Editing a minibinder against a bacterial DUF4136 protein

The target was a DUF4136 domain-containing protein from an Acidobacteriota bacterium. Its site consisted of exposed β-strands, nearby loops and one face of a helix. All structures and effects described here came from computer prediction, and none was confirmed by experiment.

Target sequence: MQSRVVTIGIFGILLGASSSVAQVGTPQDSLRELEALRVEVVMARNPGAARRGVDADFVRDTVEERLDQLDIEPLPNEESNGTTYLSVTLNPARISDGFAVSLLLQLFQSGRLTNGETVMASTWHVHSLGISDVDDLQDYVRNALRNHLETLASAHRGANLR

Starting binder, an 80-residue miniprotein: MDEELIREFIRALIALMKERSGPYILFIGNVPLYVSLEGDIIEIQAGNTRIRRPIESDEEAVELLLKMVEEQMEKKKKNS

This is the structural model for those sequences.
Amino acid sequence: MQSRVVTIGIFGILLGASSSVAQVGTPQDSLRELEALRVEVVMARNPGAARRGVDADFVRDTVEERLDQLDIEPLPNEESNGTTYLSVTLNPARISDGFAVSLLLQLFQSGRLTNGETVMASTWHVHSLGISDVDDLQDYVRNALRNHLETLASAHRGANLR
Amino acid sequence: MDEELIREFIRALIALMKERSGPYILFIGNVPLYVSLEGDIIEIQAGNTRIRRPIESDEEAVELLLKMVEEQMEKKKKNS
């Protein structure tokens, strides 16, 4: 049934993201002096969510508006690779009485490996899983994005109060 | 909400926390539960309630989180 598909999808996404990040101090330290970032929305096509007002544009607009309120400048998408970006991965899946929703925010920054190679590494993240009623999906996603961005804001303030 | 579905989500969450540490949020509707698992120590924050304790099995963690979900849903009913 759809509940099994959602569980597998959420598990697969999290496992794919979990390996190989080199530590650079604490994740909070990576937010020091962060003043701008590009927003990358990762969301598969989902007509059911789109009919309820949840598509990539909605997610991007919501995230960028909140970043502006936090004094973090959202940069245009056409910035080159190597620019610090916030990956926003949203996966809503239809279930019998609503949507199962996975939301992951990951900050990627350019880093130099000891072998001289430059890579984009995930330096900070927050992840949520949840269930929304069918007609509440847009409000659910707005609230979840707010909570994730409040977590980012708290960590950002902590890194920059020193 | 379907209790068996919530259990499946909680089992998936626990499996993920064992594979990758870090902060997780479980949403049941608009109610956030902040969850982390470091080794055998689970930490759960829901509103003003904070629990930090060892667990002996994945099923113990499942039952604890389910209980917290049910308590938060009960509080929402009384406050709405």
């Amino acid at each position: 049934m759809q509940s099994r598909v959602v569980t597998i999808g959420i598990f697969g996404i999290l496992l794919g993201a979990s390996s190989s990040v080199a530590q650079v101090g604490t994740p909070q330290d990576s937010l020091r002096e962060l003043e701008a970032l590009r927003v990358e929305v990762v969301m598969a096509r989902n007509p059911g969510a789109a009919r309820r007002g949840v598509d990539a544009d909605f997610v991007r607009d919501t995230v960028e508006e909140r970043l502006d309120q936090l004094d973090i400048e959202p940069l245009p998408n056409e910035e080159s690779n190597g620019t610090t970006y916030l990956s926003v991965t949203l996966n809503p899946a239809r279930i019998s009485d609503g949507f199962a929703v996975s939301l992951l925010l990951q900050l990627f920054q350019s880093g130099r490996l000891t072998n001289g190679e430059t890579v984009m590494a995930s330096t900070w993240h927050v992840h949520s899983l949840g269930i929304s009623d069918v007609d509440d999906l847009q409000d659910y996603v707005r609230n979840a994005l707010r909570n994730h961005l409040e977590t980012l804001a708290s960590a950002h303030r902590g890194a920059n109060l020193r | 909400m379907d209790e068996e579905l919530i259990r499946e989500f909680i089992r998936a969450l626990i499996a993920l926390m064992k594979e990758r540490s870090g902060p997780y949020i479980l949403f049941i509707g608009n109610v956030p539960l902040y969850v982390s698992l470091e080794g055998d120590i689970i930490e759960i924050q829901a509103g003003n309630t904070r629990i930090r304790r060892p667990i002996e099995s994945d099923e113990e963690a499942v039952e604890l989180l389910l209980k917290m979900v049910e308590e938060q849903m009960e509080k929402k009913k009384k406050n709405s």

In the starting model, the binder's first strand formed backbone hydrogen bonds with target H127, L129 and I131, while its first helix lay over target I95, L129 and I131. Each design below was made from the working design, the best one up to that point, and compared with it. Edited positions always belong to the binder.

The first design, F27Y, was predicted to bind more weakly. F27 had rested against target S128, Y140, A144 and N147, between strand and helix. Tyrosine adds a hydroxyl that may have been hard to accommodate there, although the variant could not be placed reliably enough to tell.

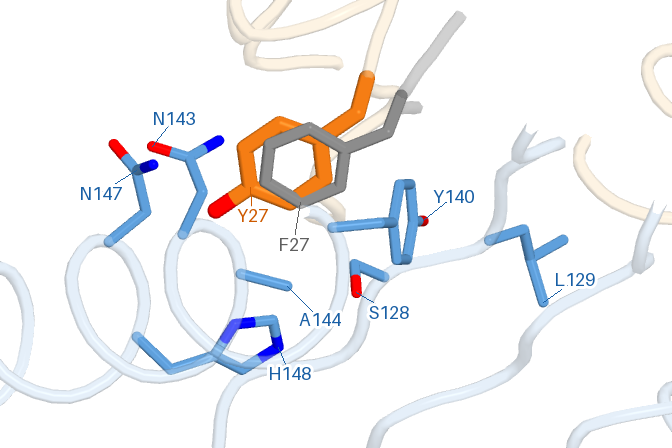
F27Y laid onto the earlier pose near target S128, Y140, A144 and N147, with the old side chain gray, the new one orange and target residues blue. In every panel, a dashed line is a polar contact in that particular model; only those that persist from model to model count as bonds in the text.

R20E also gave weaker predicted binding. The loop arginine had touched target S18, and glutamate shortened the side chain and reversed its charge. The modelled complex became uncertain, leaving no contacts to explain the loss.

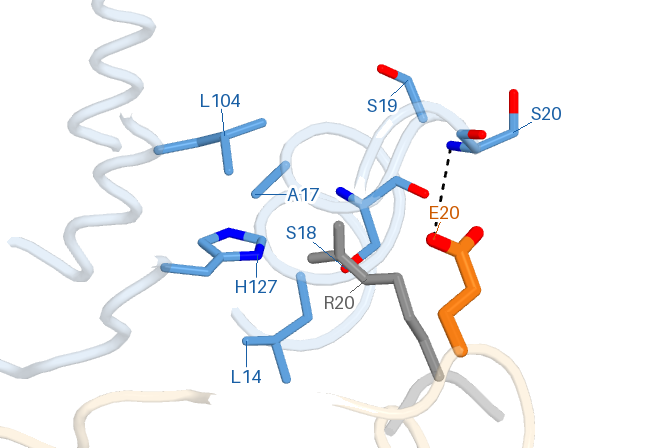
R20E with target S18, L104 and H127.

With F9M and L26Q together, the binder was predicted to bind more weakly. F9, on the first helix, had met target I10, A100, G130 and I131, while strand residue L26 only grazed target L129. Losing the ring or making the strand more polar could have been responsible, but no dependable arrangement emerged.

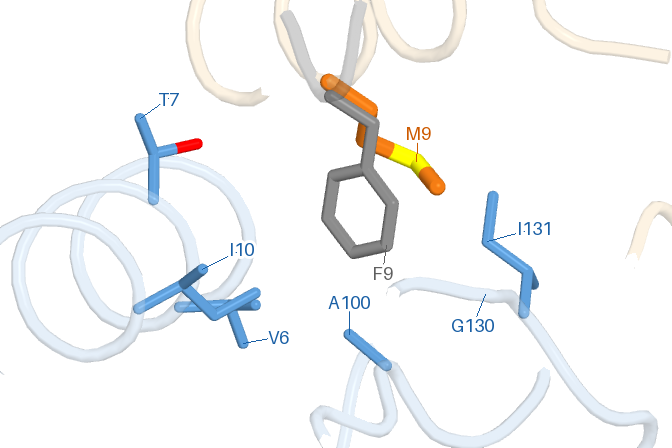
F9M laid onto the earlier pose near target I10, A100, G130 and I131.

L5W weakened predicted binding. On the first helix, L5 had nestled against target I95 and I131. Tryptophan is hydrophobic too, so its bulk was a plausible problem, though its position in the complex remained unclear.

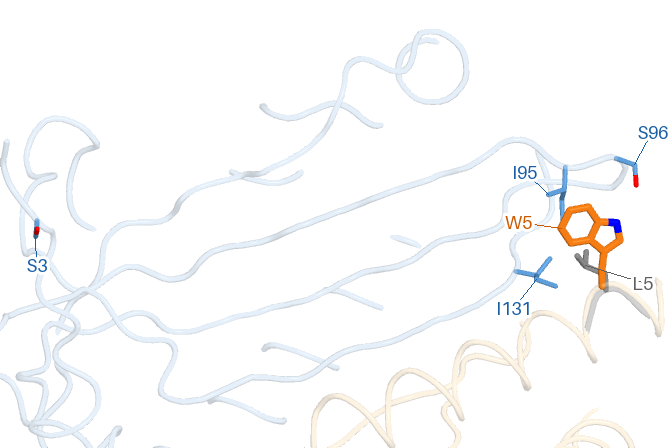
L5W with target I95 and I131.

The design combining R20H and I28K was predicted to bind more weakly and had no trustworthy binding geometry. It shortened the side chain that had reached target S18 and put a charge where strand residue I28 had brushed the hydrophobic target I131. Either edit might have been costly. The starting binder remained the working design.

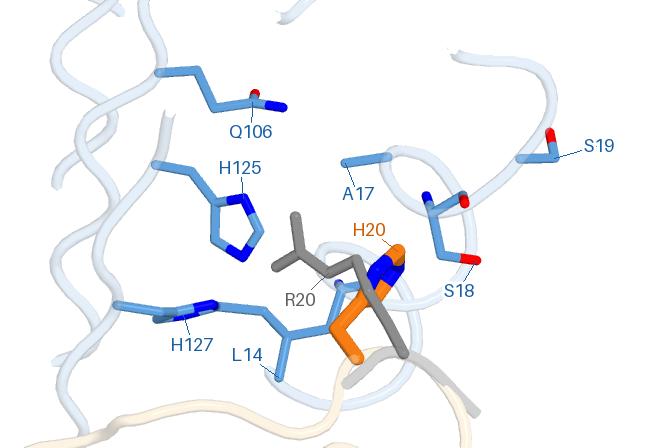
R20H laid onto the earlier pose near target S18, Q106, H125 and H127.

M1F was predicted to bind much more tightly. The N-terminal methionine had contacted only target I131, whereas phenylalanine also reached S132 and D133. Its broad, flat ring probably covered this end of the target strand better. Elsewhere, binder I28 settled against target I131 and binder R20 gained a hydrogen bond to target H125. This became the working design.

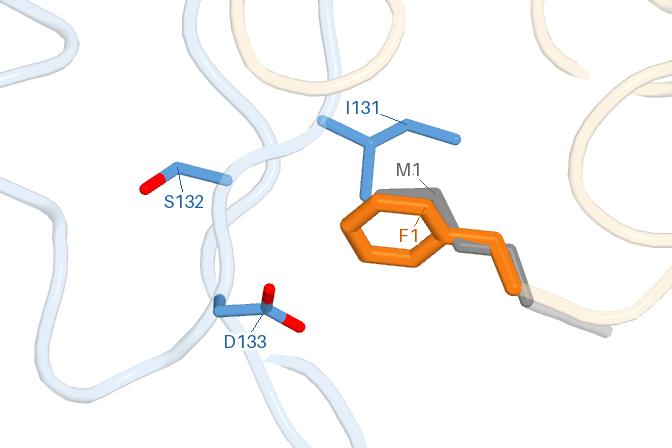
M1F with target I131, S132 and D133.

Pairing F27Y with P32Q gave much weaker predicted binding. Y27 kept its backbone hydrogen bonds but lost touch with target A144 and N147, and binder S21 and P23 lost their backbone bonds to target H125 and H127. Position 32, on the second strand, only skimmed target N147 before and after. The earlier result for F27Y alone made tyrosine the likelier cause, though P32Q may have contributed.

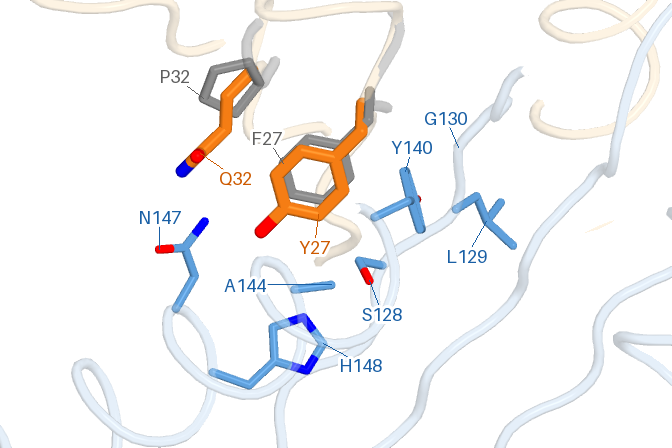
F27Y and P32Q with target S128, Y140, A144 and N147, the old binder laid onto the new pose.

R20Q with N30K was predicted to bind more weakly. In the working design, R20 hydrogen-bonded to target H125 and H127. Glutamine still lay against H125 but made neither bond, perhaps for lack of reach. Lysine at loop position 30 loosened the contact with target N143, and binder L13 came away from target L129, so the loss had several possible sources.

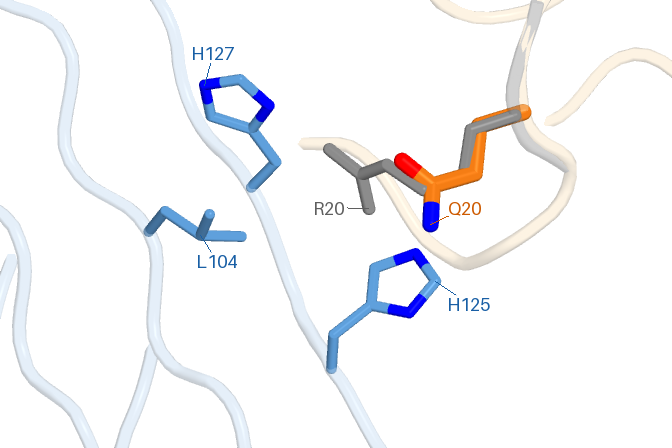
R20Q with target L104, H125 and H127.

A design carrying A12V, F27M and E43R was predicted to bind more tightly. On the first helix, valine made a solid contact with target L129, which alanine had hardly reached. M27 kept the backbone bonds and lay along target Y140, N143 and A144, giving up S128 and N147, while binder N30 gained a hydrogen bond to N143. Position 43, on the third strand, had no lasting contact in either form. Better hydrophobic fit at 12 or 27 was a reasonable explanation, but no edit was isolated. All three entered the working design.

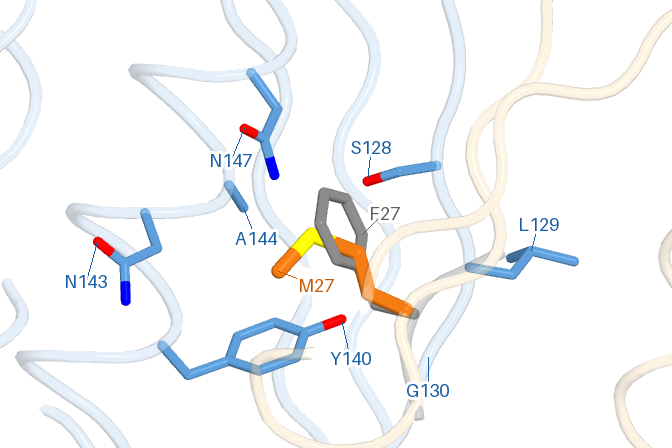
F27M with target S128, Y140, N143, A144 and N147.

L5E, L26V and M27Q together were predicted to bind much more weakly, and the model found no convincing placement. Glutamate put a charge where leucine had met target I95 and I131, and glutamine put an amide where methionine had met target Y140 and A144. Burying polar groups without partners is costly, which may explain the result. The part played by L26V, at the fringe of target L129, was unknown.

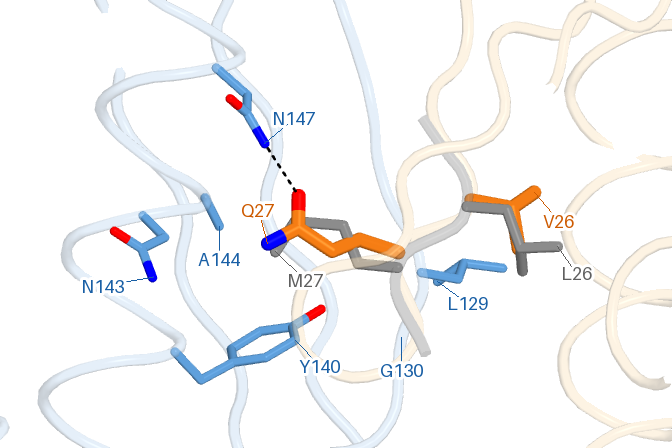
M27Q and L26V with target L129, Y140, N143 and A144.

Predicted binding was much weaker with P23I and Y24T. P23, just before the first strand, had contacted target V126 and formed a backbone bond with H127, while Y24 lay against H127. Both replacements made only glancing contacts, and that backbone bond disappeared. This end of the strand pairing seemed to have loosened, though this design alone could not show which edit did it.

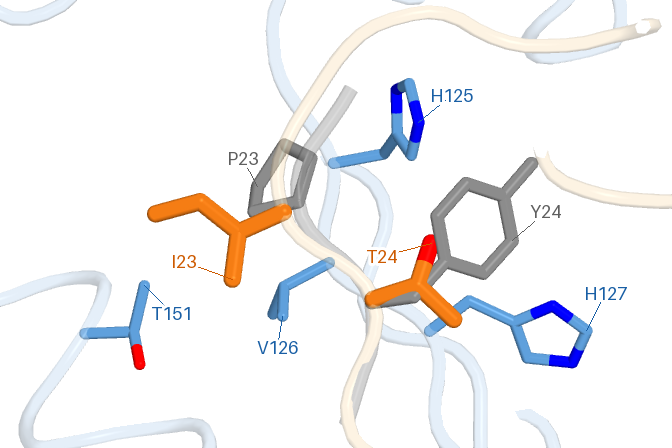
P23I and Y24T with target V126, H127 and T151.

The combination of F1I, L5N and P23I was also predicted to bind much more weakly. Binder I1 touched target D97 and I131 but no longer S132 or D133, the polar N5 lost hold of target I95 and I131, and I23 only brushed target V126 and H127. The binder shifted, and its S21 and G29 lost backbone bonds at opposite ends of the pairing. Reduced hydrophobic cover around target I131 was a likely contributor.

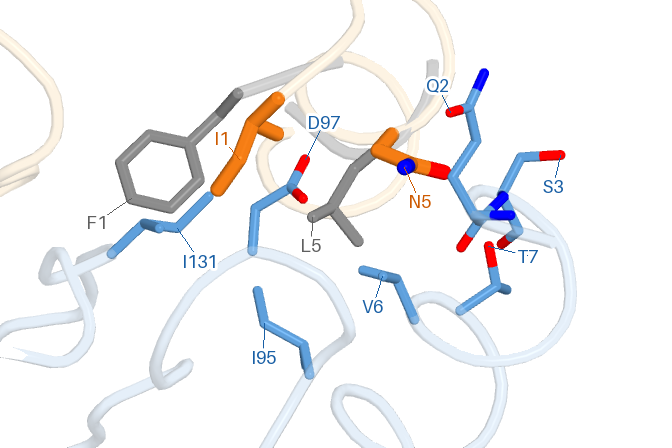
F1I and L5N with target I95, D97 and I131, the old binder laid onto the new pose.

D2E, F9Y and R20H made a design predicted to bind much more weakly. Y9 kept target A100 and I131 but lost L129 and G130, perhaps because its hydroxyl suited that nonpolar patch poorly. H20 retained none of arginine's contacts with target H125 and H127. E2 lost only a faint touch on target D97, so the other edits were the stronger suspects.

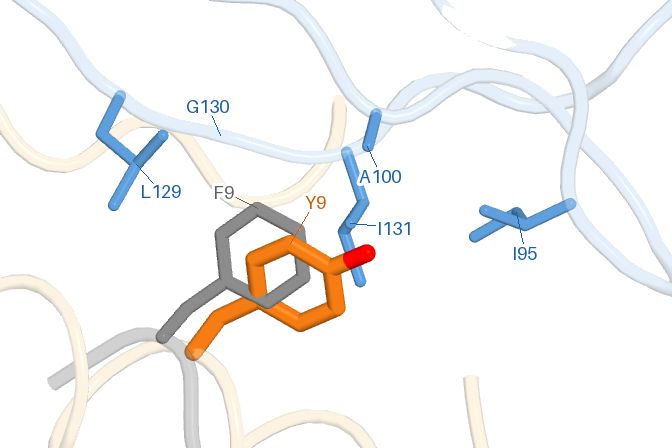
F9Y with target A100, L129, G130 and I131.

P23I alone left predicted binding about the same. Isoleucine kept the backbone bond to target H127 and traded contact with V126 for T151, while binder R20 gave up its bond to H127 and gained bonds to target Q106 and S122. The edit was not kept, but it clarified the earlier designs containing it. Their large losses probably came from Y24T in one case and from F1I, L5N or both in the other, alone or in concert with P23I.

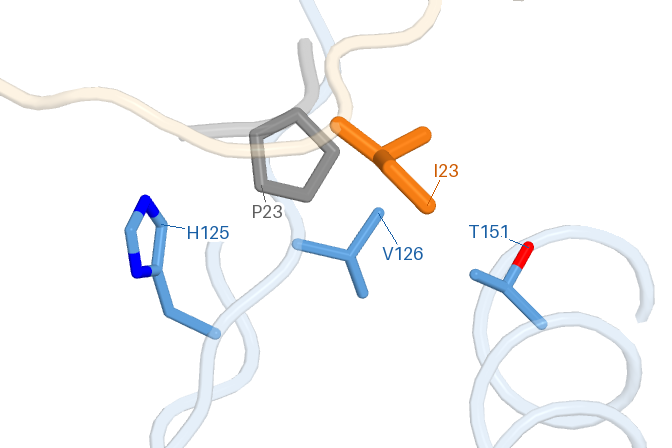
P23I with target H125, V126 and T151.

F9V with L16M was predicted to bind more tightly. Valine kept only target L129 among phenylalanine's partners. Further along the helix, M16 made firm contact with target H127, which leucine had merely grazed, and binder R20 lost its bond to that histidine. Methionine's flexible reach may have helped, but the contacts did not clearly explain the gain, and neither edit was tried alone. Both were carried into the working design.

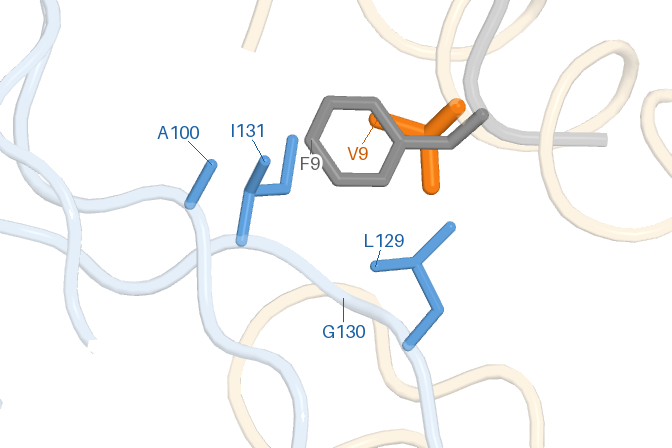
F9V with target A100, L129, G130 and I131.

Combining F1R, G22R and Y34F led to much weaker predicted binding. R1 lost phenylalanine's contacts with target I131, S132 and D133, and F34, on the second strand, lacked the hydroxyl that had bonded to target N147. In the loop, R22 gained hydrogen bonds to target H125 and H127, but its binder neighbors R20, S21 and P23 each lost contacts. The new bonds evidently did not offset the combined losses.

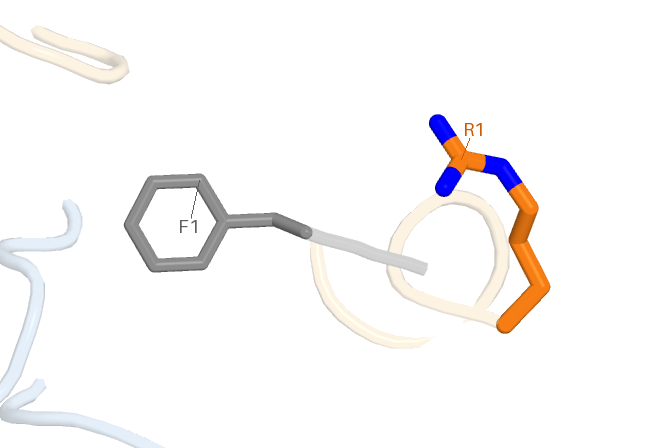
F1R with the old binder laid onto the new pose and no target residue close enough to be drawn.

A design with L13F, I25V and I28A was predicted to bind much more weakly. Helix position 13 still touched target L129. On the strand, V25 kept its backbone bonds and its contacts with target S128 and H148 but lost V126 and N147, and A28 no longer reached target I131. Binder M27 and G29 also lost their backbone bonds to I131. Smaller side chains may have left the strand pairing poorly supported, although L13F could not be ruled out.

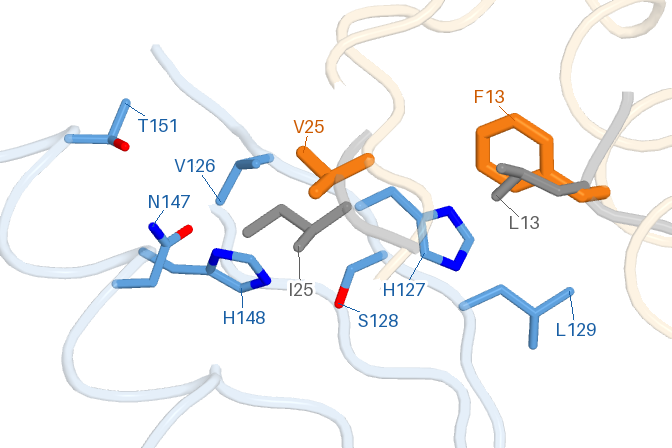
I25V and L13F with target V126, S128, L129, N147 and H148.

The best design overall was the one that added F9V and L16M to M1F, A12V, F27M and E43R. It had a confidently modelled interface and was predicted to bind much more tightly than the starting binder.

Final sequence: FDEELIREVIRVLIAMMKERSGPYILMIGNVPLYVSLEGDIIRIQAGNTRIRRPIESDEEAVELLLKMVEEQMEKKKKNS

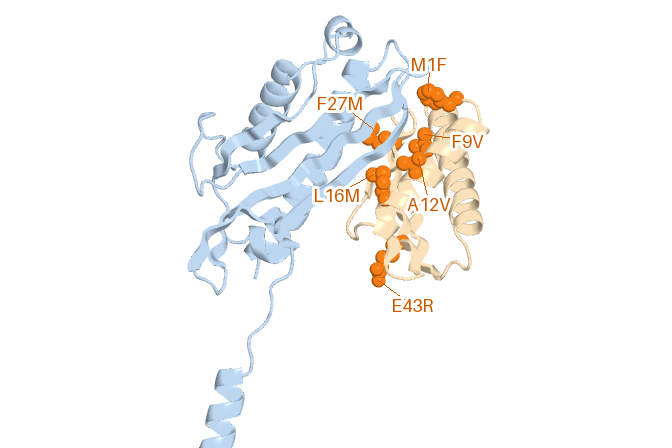
The whole final complex, with the target pale blue, the binder pale orange and side chains that differ from the start shown as orange spheres.

For this target, the predictions favored a binder whose backbone paired with target H125 through I131, with hydrophobic side chains on both sides of that pairing. Around target I131, they favored phenylalanine at binder position 1, the only gain traced to a single edit, along with leucine at 5 and isoleucine at 28. Aliphatic residues at 9, 12 and 13 covered target L129, and M16 and Y24 lay against target H127. Facing the target helix, the preferred arrangement had isoleucine at 25 and a nonpolar side chain such as methionine at 27. Binder R20 supplied hydrogen bonds to target Q106 and S122, N30 to target N143, and Y34 to target N147, while position 23 tolerated proline or isoleucine.

The clearest things to avoid in the predictions were tryptophan at 5, tyrosine at 27 and glutamate at 20. Designs with multiple edits also argued, less directly, against polar residues at 1, 5 or 27, other replacements for R20, tyrosine at 9, and smaller side chains at 24, 25 or 28.